# Antibody Fv design against a bacterial DUF4160 domain-containing protein

Target sequence: MAKVLREQGFRAVVYPNDHRPAHVHVIEAESEAVFDLHCPGGPPALRENYGFSRQDLRKIETILSRQITDICERWRAIHGAA

Starting Fv, with the heavy and light chains each numbered sequentially: VH: EVQLVESGGGLIQPGGSLRLSCAASGLTLSDYKMSWVRQAPGKGLEWVSVILYDGRTFYADSVKGRFTISRDNSKNTLYLQMNSLRAEDTAVYYCARLDLGLDSWGQGTLVTVSS VL: DIQMTQSPSSLSASVGDRVTITCQASQDINRYLNWYQQKPGKAPKLLIYDATTLQTGVPSRFSGSGSGTDFTFTISSLQPEDIATYYCQQGLNVPLTFGQGTRLEIK

Co-folded model of the target and the binder:
Amino acid sequence: MAKVLREQGFRAVVYPNDHRPAHVHVIEAESEAVFDLHCPGGPPALRENYGFSRQDLRKIETILSRQITDICERWRAIHGAA
Amino acid sequence: EVQLVESGGGLIQPGGSLRLSCAASGLTLSDYKMSWVRQAPGKGLEWVSVILYDGRTFYADSVKGRFTISRDNSKNTLYLQMNSLRAEDTAVYYCARLDLGLDSWGQGTLVTVSS
Amino acid sequence: DIQMTQSPSSLSASVGDRVTITCQASQDINRYLNWYQQKPGKAPKLLIYDATTLQTGVPSRFSGSGSGTDFTFTISSLQPEDIATYYCQQGLNVPLTFGQGTRLEIK
């Protein structure tokens, strides 16, 4: 896996072997969410939620939206190079 | 070809325990989220549990604290440990791969909980 | 928890008919709704994911539409092999709840 960002206790990761439309896994402790990125400009959209509160999901969406261009470039670098 | 084969079902008294197995071939279980889904006789489908890529687990409220999903990667086998069984747990239990939806299913194994 | 309500609970139709089943979510689930077919005595089979996308190998007479809370599943021209119970399921948030099912019979 490749770590894409780390902010406010959340980790966003991209798995090299996952070929779905551009997405990121956001992880904190026992919880995980999957967001479709909708590259290049977003907006990121929640696809799957495992244990995050609604408040945490809003924080995550804000973090992802703010950094969407960089995250999309990282996703493309990982999957486009392959 | 992906195949999922459940086993371990049977007749058990209330309060008893069973462990279900789901043997996989044609896929590596640790590469996927895996789920258990059950269906009471003549009733609809009920999601039971999921195990994520890295082993984190989630459960329906009706089974929390009683059921445990796990997997053994060396045997490529998914498990459902069922404790403190109740009559309402009577169902066919399916294992399924969770990707974009539950896209591969086993044939199911019947668990009957009866006094 | 997100509840999924299907309508109707059962229906009968003739070969060649257009069949429509609806599914309503108790809260917004975006497009993350799946449709399954279960033939008697068999395991369910995924037909449609993300509300509208046909799973590989699924005949084009099957389609899905909708987003948010209101979703529709359609068989454009019913075939004899389509006798089954159909389920919707939301994939957005655990617990990954199913609708109660719609039993489809051929007249």

Every structure here, and every rise, fall or lack of change in binding, is a computational estimate rather than a measurement.

## Light R31->W

Light R31->W is predicted to hurt binding relative to the parent sequence, meaning the best design so far. The CDR-L1 arginine forms a salt bridge with target D36, although it also sits near the like charge of target R47. Tryptophan only grazes target H38, while light Y32 gains a hydrogen bond to the target L46 backbone. The lost salt bridge probably outweighs that gain, and the swap is dropped.

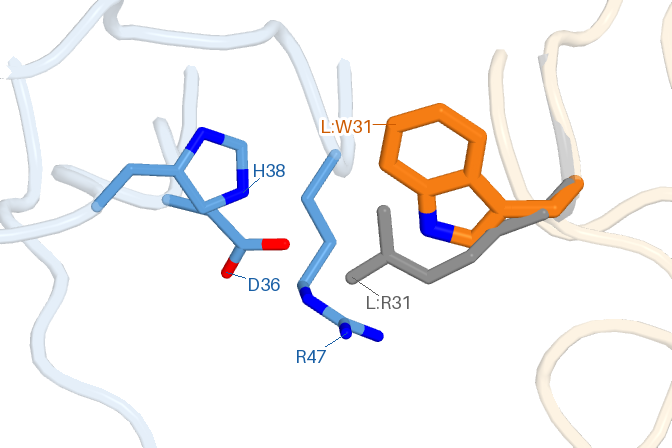
Light R31->W beside target D36, H38 and R47, with the old side chain in gray, the new one in orange and target residues in blue. These views use one predicted model apiece and draw its polar contacts as dashes; the discussion ignores those that don't recur across predictions.

## Heavy K33->I

Once heavy K33->I is in the sequence, affinity is expected to be lower. This CDR-H1 lysine pairs with target E48 and lies against target Y50. Isoleucine, shorter and uncharged, hardly reaches either. Removing a positive charge near target R20 apparently does not make up for that, so lysine stays.

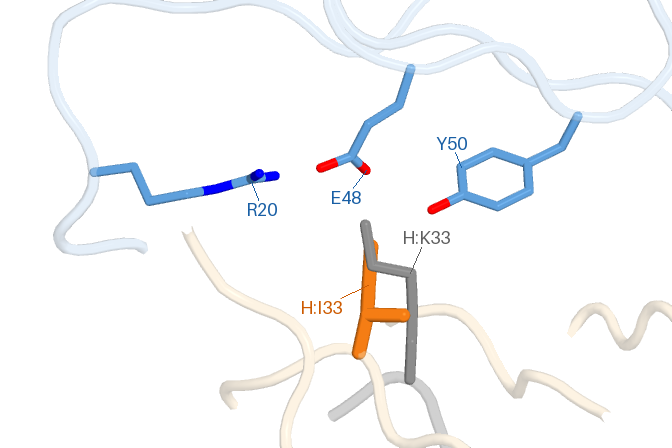
Heavy K33->I with target R20, E48 and Y50.

## Light L96->W

With light L96->W, predicted binding improves on the parent sequence. Leucine at this CDR-L3 position makes no lasting contact, whereas the larger indole reaches the ring of target Y50, plausibly filling unused space. Heavy K33 also gains a salt bridge with target E32, and heavy L100 now rests against target P21. The swap is carried forward.

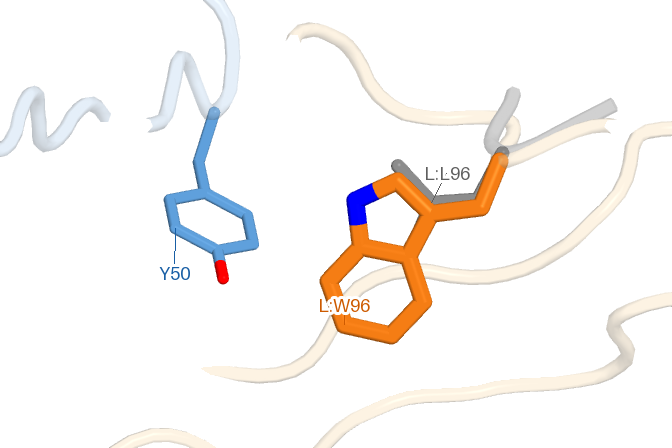
Light L96->W with target Y50.

## Heavy L100->N

Heavy L100->N reads as a probable loss in computed affinity. The CDR-H3 leucine gives target P21 a nonpolar partner, while the polar asparagine finds no stable contact. The salt bridge between light D50 and target R47 disappears too, suggesting that this position influences its neighbors. Leucine is retained.

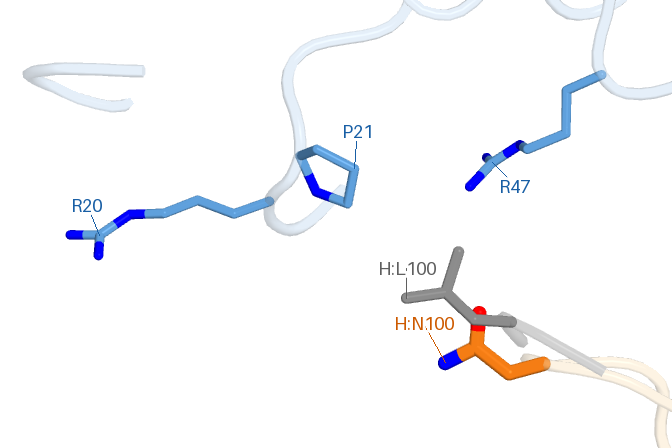
Heavy L100->N with target R20, P21 and R47.

## Heavy L100->I

The modelled outcome of heavy L100->I is a less stable complex. Isoleucine is just as hydrophobic, but it gives up the contact with target P21 and merely brushes target R20 and R47. It branches closer to the backbone than leucine, so shape seems to matter here as well as hydrophobicity. The parent sequence stands.

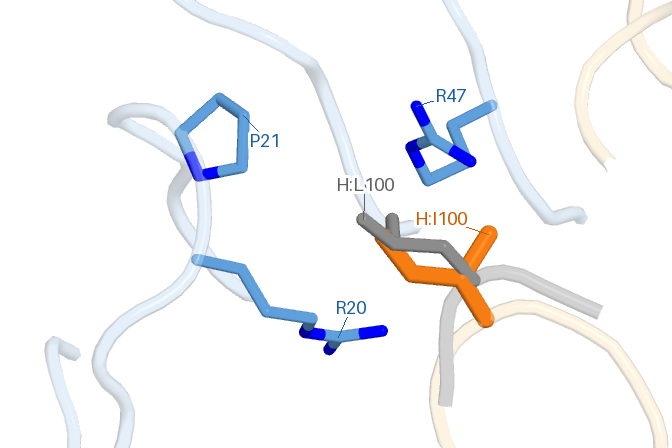
Heavy L100->I with target R20, P21 and R47.

## Light G91->E

Against the parent sequence, light G91->E likely loses on predicted binding, and by a wide margin. The CDR-L3 glycine lies just within reach of target R47 and E48. The mutant cannot be placed reliably on the target, so its contacts are unknown. Glutamate may be too large for the space or repelled by target E48, and it is discarded.

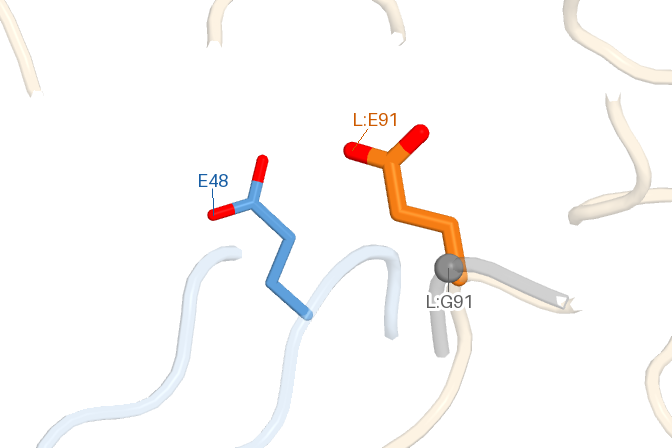
Light G91->E near target E48, with the mutant laid onto the earlier design's pose.

## Heavy L98->D

Heavy L98->D is predicted to hurt binding badly. This CDR-H3 leucine only skims target E48 and Y50, and aspartate holds no contact of its own. Heavy K33 gains a hydrogen bond to target Y50 but loses its salt bridge with target E32. Heavy L100 leaves target P21, and light Y32 leaves target L46. Leucine, which stays, may support the surrounding loops in a way that a negative charge near target E48 cannot.

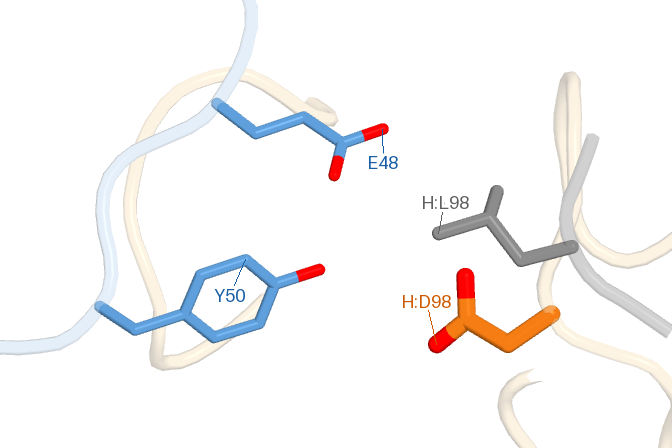
Heavy L98->D with target E48 and Y50.

## Heavy D99->G

With heavy D99->G in place, affinity is expected to be about the same. In the current parent sequence, this CDR-H3 aspartate leans on target H19. Glycine trades that for a hydrogen bond from its backbone to target R20. The aspartate side chain therefore looks dispensable, but the swap brings no advantage and is not adopted.

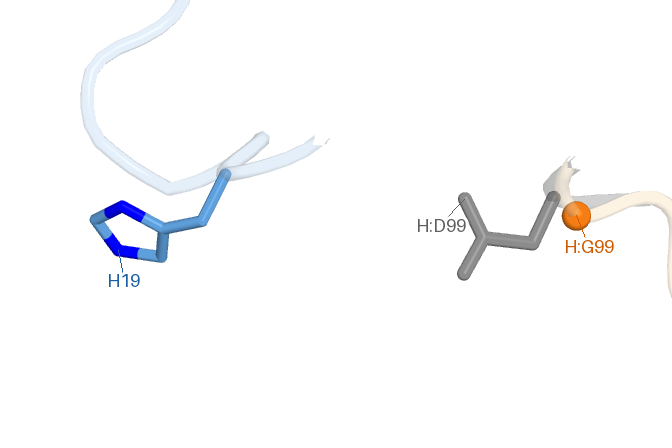
Heavy D99->G with target H19.

## Heavy F58->L/heavy L98->T/light D50->Y

For heavy F58->L/heavy L98->T/light D50->Y, predicted binding deteriorates sharply. In the parent sequence, heavy F58 in CDR-H2 lies against target Y50, heavy L98 sits at the fringe of target E48 and Y50, and light D50 in CDR-L2 pairs with target R47. The mutant has no trustworthy binding geometry. Removing an aromatic contact and a salt bridge together could explain this, but no single swap can be blamed, and none is kept.

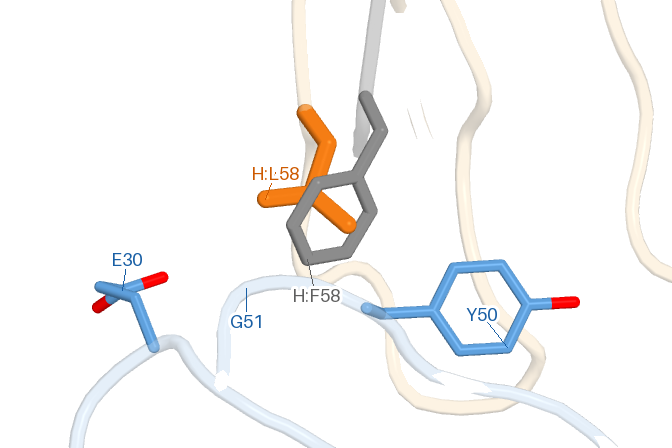
Heavy F58->L with target E30, Y50 and G51.

## Heavy D99->Y

Heavy D99->Y reads as a probable gain in computed affinity. Where aspartate touches target H19, tyrosine lies along target R20 and makes hydrogen bonds involving both its own backbone and that of the arginine. Heavy L100 also contacts target R20, although heavy K33 now sits close to that like charge. Glycine makes a backbone bond here without a predicted gain, so the benefit probably comes from the tyrosine side chain, whose ring suits arginine's long, flat-ended shape. This mutant becomes the parent sequence.

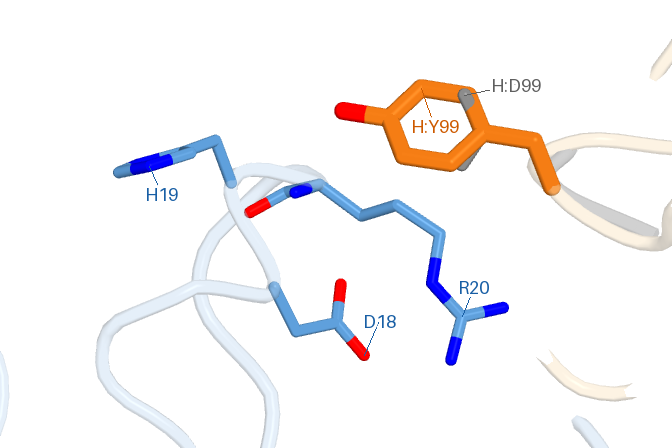
Heavy D99->Y with target D18, H19 and R20.

## Light L92->W

In the model, light L92->W destabilizes the complex. The CDR-L3 leucine covers target L46 and R47 and shares a backbone hydrogen bond with target N49. Tryptophan keeps all of this and adds a hydrogen bond to the target L46 backbone, so its own contacts do not explain the decline. The cost may lie nearby, where light R31 loses its salt bridge with target D36. The swap is left out.

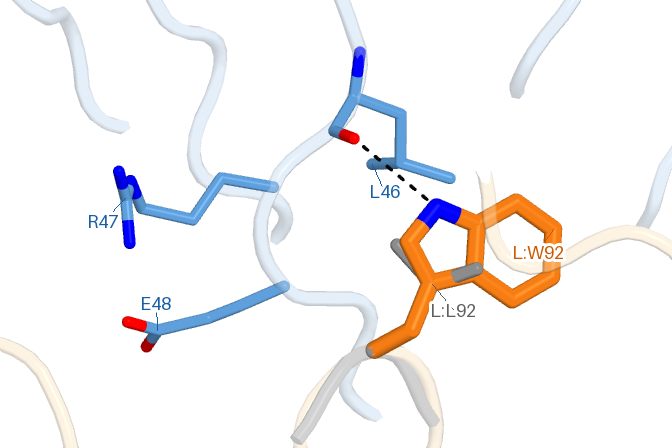
Light L92->W with target L46, R47 and E48.

## Heavy L100->G

Compared with the parent sequence, heavy L100->G likely loses heavily on predicted binding. Leucine now touches both target R20 and P21, and glycine touches neither. Heavy Y99 also loses the hydrogen bond from its backbone to target R20. As with asparagine and isoleucine, the lost nonpolar fit is a likely cause, perhaps compounded here by a more flexible loop. Leucine remains.

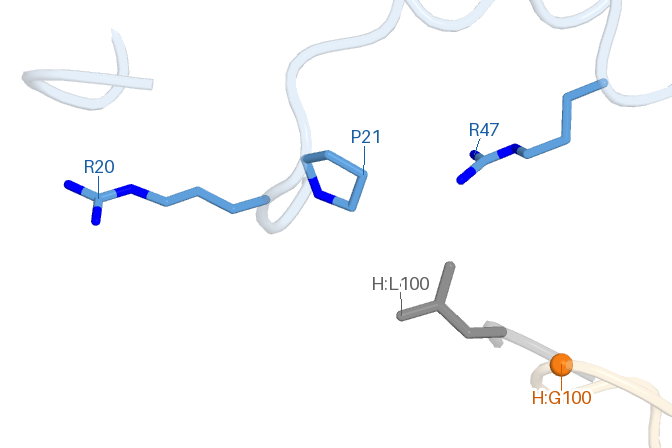
Heavy L100->G with target R20, P21 and R47.

## Heavy L98->R/light Y32->W/light D50->N

Heavy L98->R/light Y32->W/light D50->N is predicted to weaken binding. Heavy R98 makes a salt bridge with target E48, which leucine scarcely reaches. In CDR-L1, light W32 still covers target L46 and R47, but hydrogen bonds to the target L46 backbone instead of target D36. Neutral light N50 gives up the salt bridge with target R47.

Heavy K33 also loses its pairing with target E32, and heavy Y99 loses its backbone bond to target R20 while meeting target H19. The new salt bridge seems not to cover these losses, though the swaps cannot be judged separately. All three are set aside.

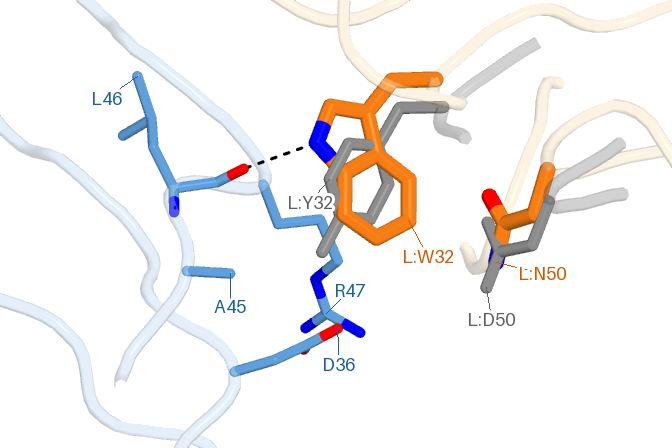
Light Y32->W/light D50->N with target D36, A45, L46 and R47.

## Heavy L52->Y/heavy Y99->W/light N93->L

Once heavy L52->Y/heavy Y99->W/light N93->L is introduced, affinity is expected to be far lower. In the parent sequence, heavy L52 in CDR-H2 fits against target E32 and Y50, heavy Y99 holds target R20, and light N93 in CDR-L3 hydrogen bonds to target N49. The mutant's position on the target is too uncertain to read new contacts. Crowding by the larger rings and loss of the asparagine's polar group are both possible causes. The parent sequence is unchanged.

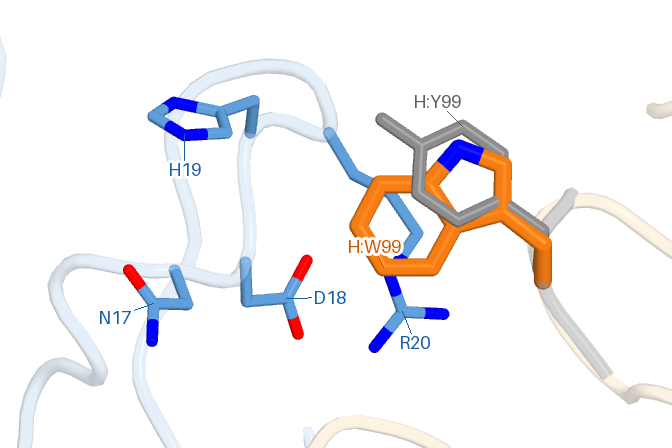
Heavy Y99->W near target N17, D18, H19 and R20, with the mutant laid onto the earlier design's pose.

## Heavy D31->L

With heavy D31->L, predicted binding deteriorates. The CDR-H1 aspartate has only a glancing contact with target N17, and leucine has none that persists. Heavy Y99 and L100 pick up target H19, but heavy Y99 loses its backbone bond to target R20 and heavy K33 loses its salt bridge with target E32. The effect is probably indirect, through the arrangement of the loops. Aspartate is kept.

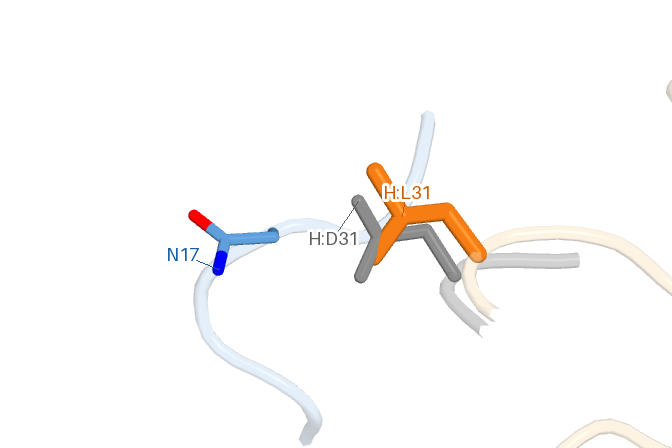
Heavy D31->L with target N17.

## Heavy Y53->R/heavy R56->S/light Y32->D

Heavy Y53->R/heavy R56->S/light Y32->D reads as a large loss in computed affinity. In CDR-H2, heavy Y53 contacts target Y15, D18 and H25 and hydrogen bonds to D18. Arginine keeps only target Y15 and adds a hydrogen bond to target N17. Heavy R56 spans target I27 and E30, bonds to the target S31 backbone and pairs with target E32, whereas serine just grazes E30.

Light D32 gives up the tyrosine's hold on target D36, L46 and R47, and light R31 loses its salt bridge with target D36. With contacts thinned on both chains, no one swap can be singled out, and the mutant is dropped.

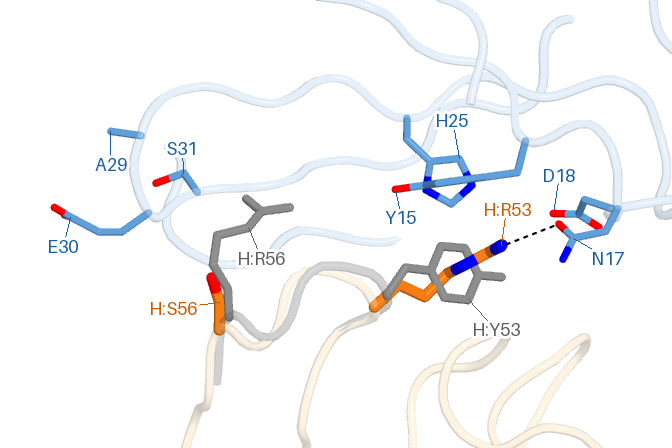
Heavy Y53->R/heavy R56->S with target Y15, N17, D18, H25, A29, E30 and S31.

## Heavy L98->F/light N30->R/light Y32->D

The modelled outcome of heavy L98->F/light N30->R/light Y32->D is a strongly destabilized complex. Heavy L98 and the CDR-L1 residue light N30 have only marginal contacts beforehand, the latter with target A45, while light Y32 engages target D36, L46 and R47. No dependable structure of the mutant complex emerges. Aspartate near the acidic target D36 and E48 is one suspect and extra bulk at heavy 98 is another, but neither is tested alone. None of the swaps is carried forward.

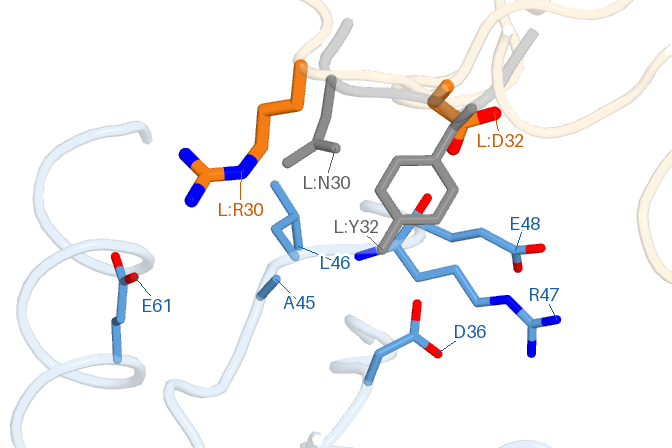
Light Y32->D/light N30->R with target D36, A45, L46, R47, E48 and E61.

## Heavy K33->R/heavy F58->H/light Y32->I

Against the parent sequence, heavy K33->R/heavy F58->H/light Y32->I likely wins on predicted binding. Heavy R33 keeps the salt bridge with target E48, loses the one with target E32, and hydrogen bonds to target Y50 where lysine lies against it. It remains close to target R20. Heavy H58 preserves the ring contact with target Y50 and adds a hydrogen bond to the target E30 backbone, as does heavy R56.

Light I32 retains nonpolar contact with target R47 but lets go of target D36 and L46. The new hydrogen bonds may outweigh those losses, although the credit belongs to the combination. All three swaps are kept.

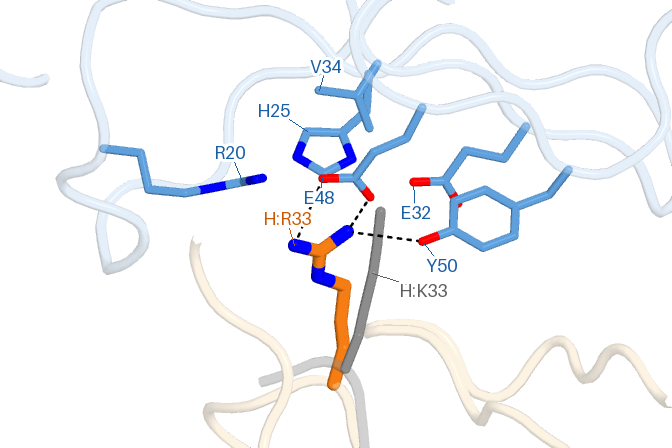
Heavy K33->R with target R20, H25, E32, V34, E48 and Y50.

## The resulting design

The best design overall carries heavy K33->R/heavy F58->H/heavy D99->Y/light Y32->I/light L96->W. It is predicted to bind far better than the starting Fv, and its interface is modelled with confidence.

Final sequence: VH: EVQLVESGGGLIQPGGSLRLSCAASGLTLSDYRMSWVRQAPGKGLEWVSVILYDGRTHYADSVKGRFTISRDNSKNTLYLQMNSLRAEDTAVYYCARLYLGLDSWGQGTLVTVSS VL: DIQMTQSPSSLSASVGDRVTITCQASQDINRILNWYQQKPGKAPKLLIYDATTLQTGVPSRFSGSGSGTDFTFTISSLQPEDIATYYCQQGLNVPWTFGQGTRLEIK

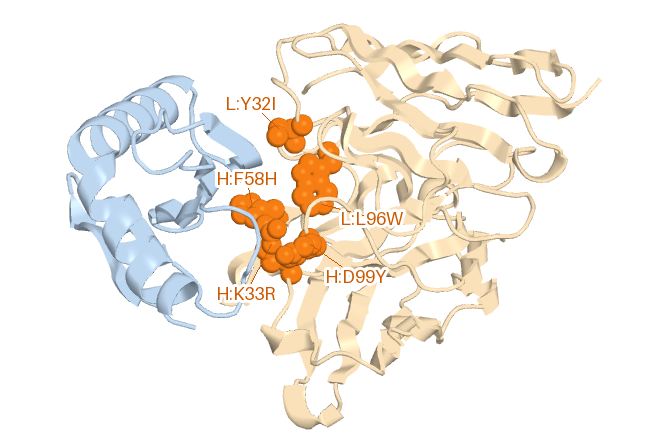
The whole final complex, with the target in pale blue, the binder in pale orange and side chains that differ from the start as orange spheres.

## What this target wants from a binder

The predictions favor surrounding target Y50 with nonpolar and aromatic side chains: heavy V50, L52 and H58, and light V94 and W96. At the target loop containing R20, they favor tyrosine at heavy 99 and specifically leucine at heavy 100. These two aromatic additions, light W96 and heavy Y99, are the gains supported by single swaps.

The favored designs also match charges, with a long basic residue at heavy 33 for target E48, heavy R56 for target E32 and light D50 for target R47. Heavy Y53 covers target Y15, D18 and H25. Light L92, N93 and V94 hydrogen bond to the target strand at N49, and light 32 supplies a nonpolar surface for target R47.

The predictions argue against acidic side chains at light 91 and heavy 98, near target E48, and against tryptophan at light 31 or 92. Aspartate at light 32 also looks unfavorable, though it appears only in combinations. Slight contact is no guarantee that a position is free to change: light G91, heavy L98 and heavy D31 hardly meet the target, yet the single swap tried at each lowers predicted binding.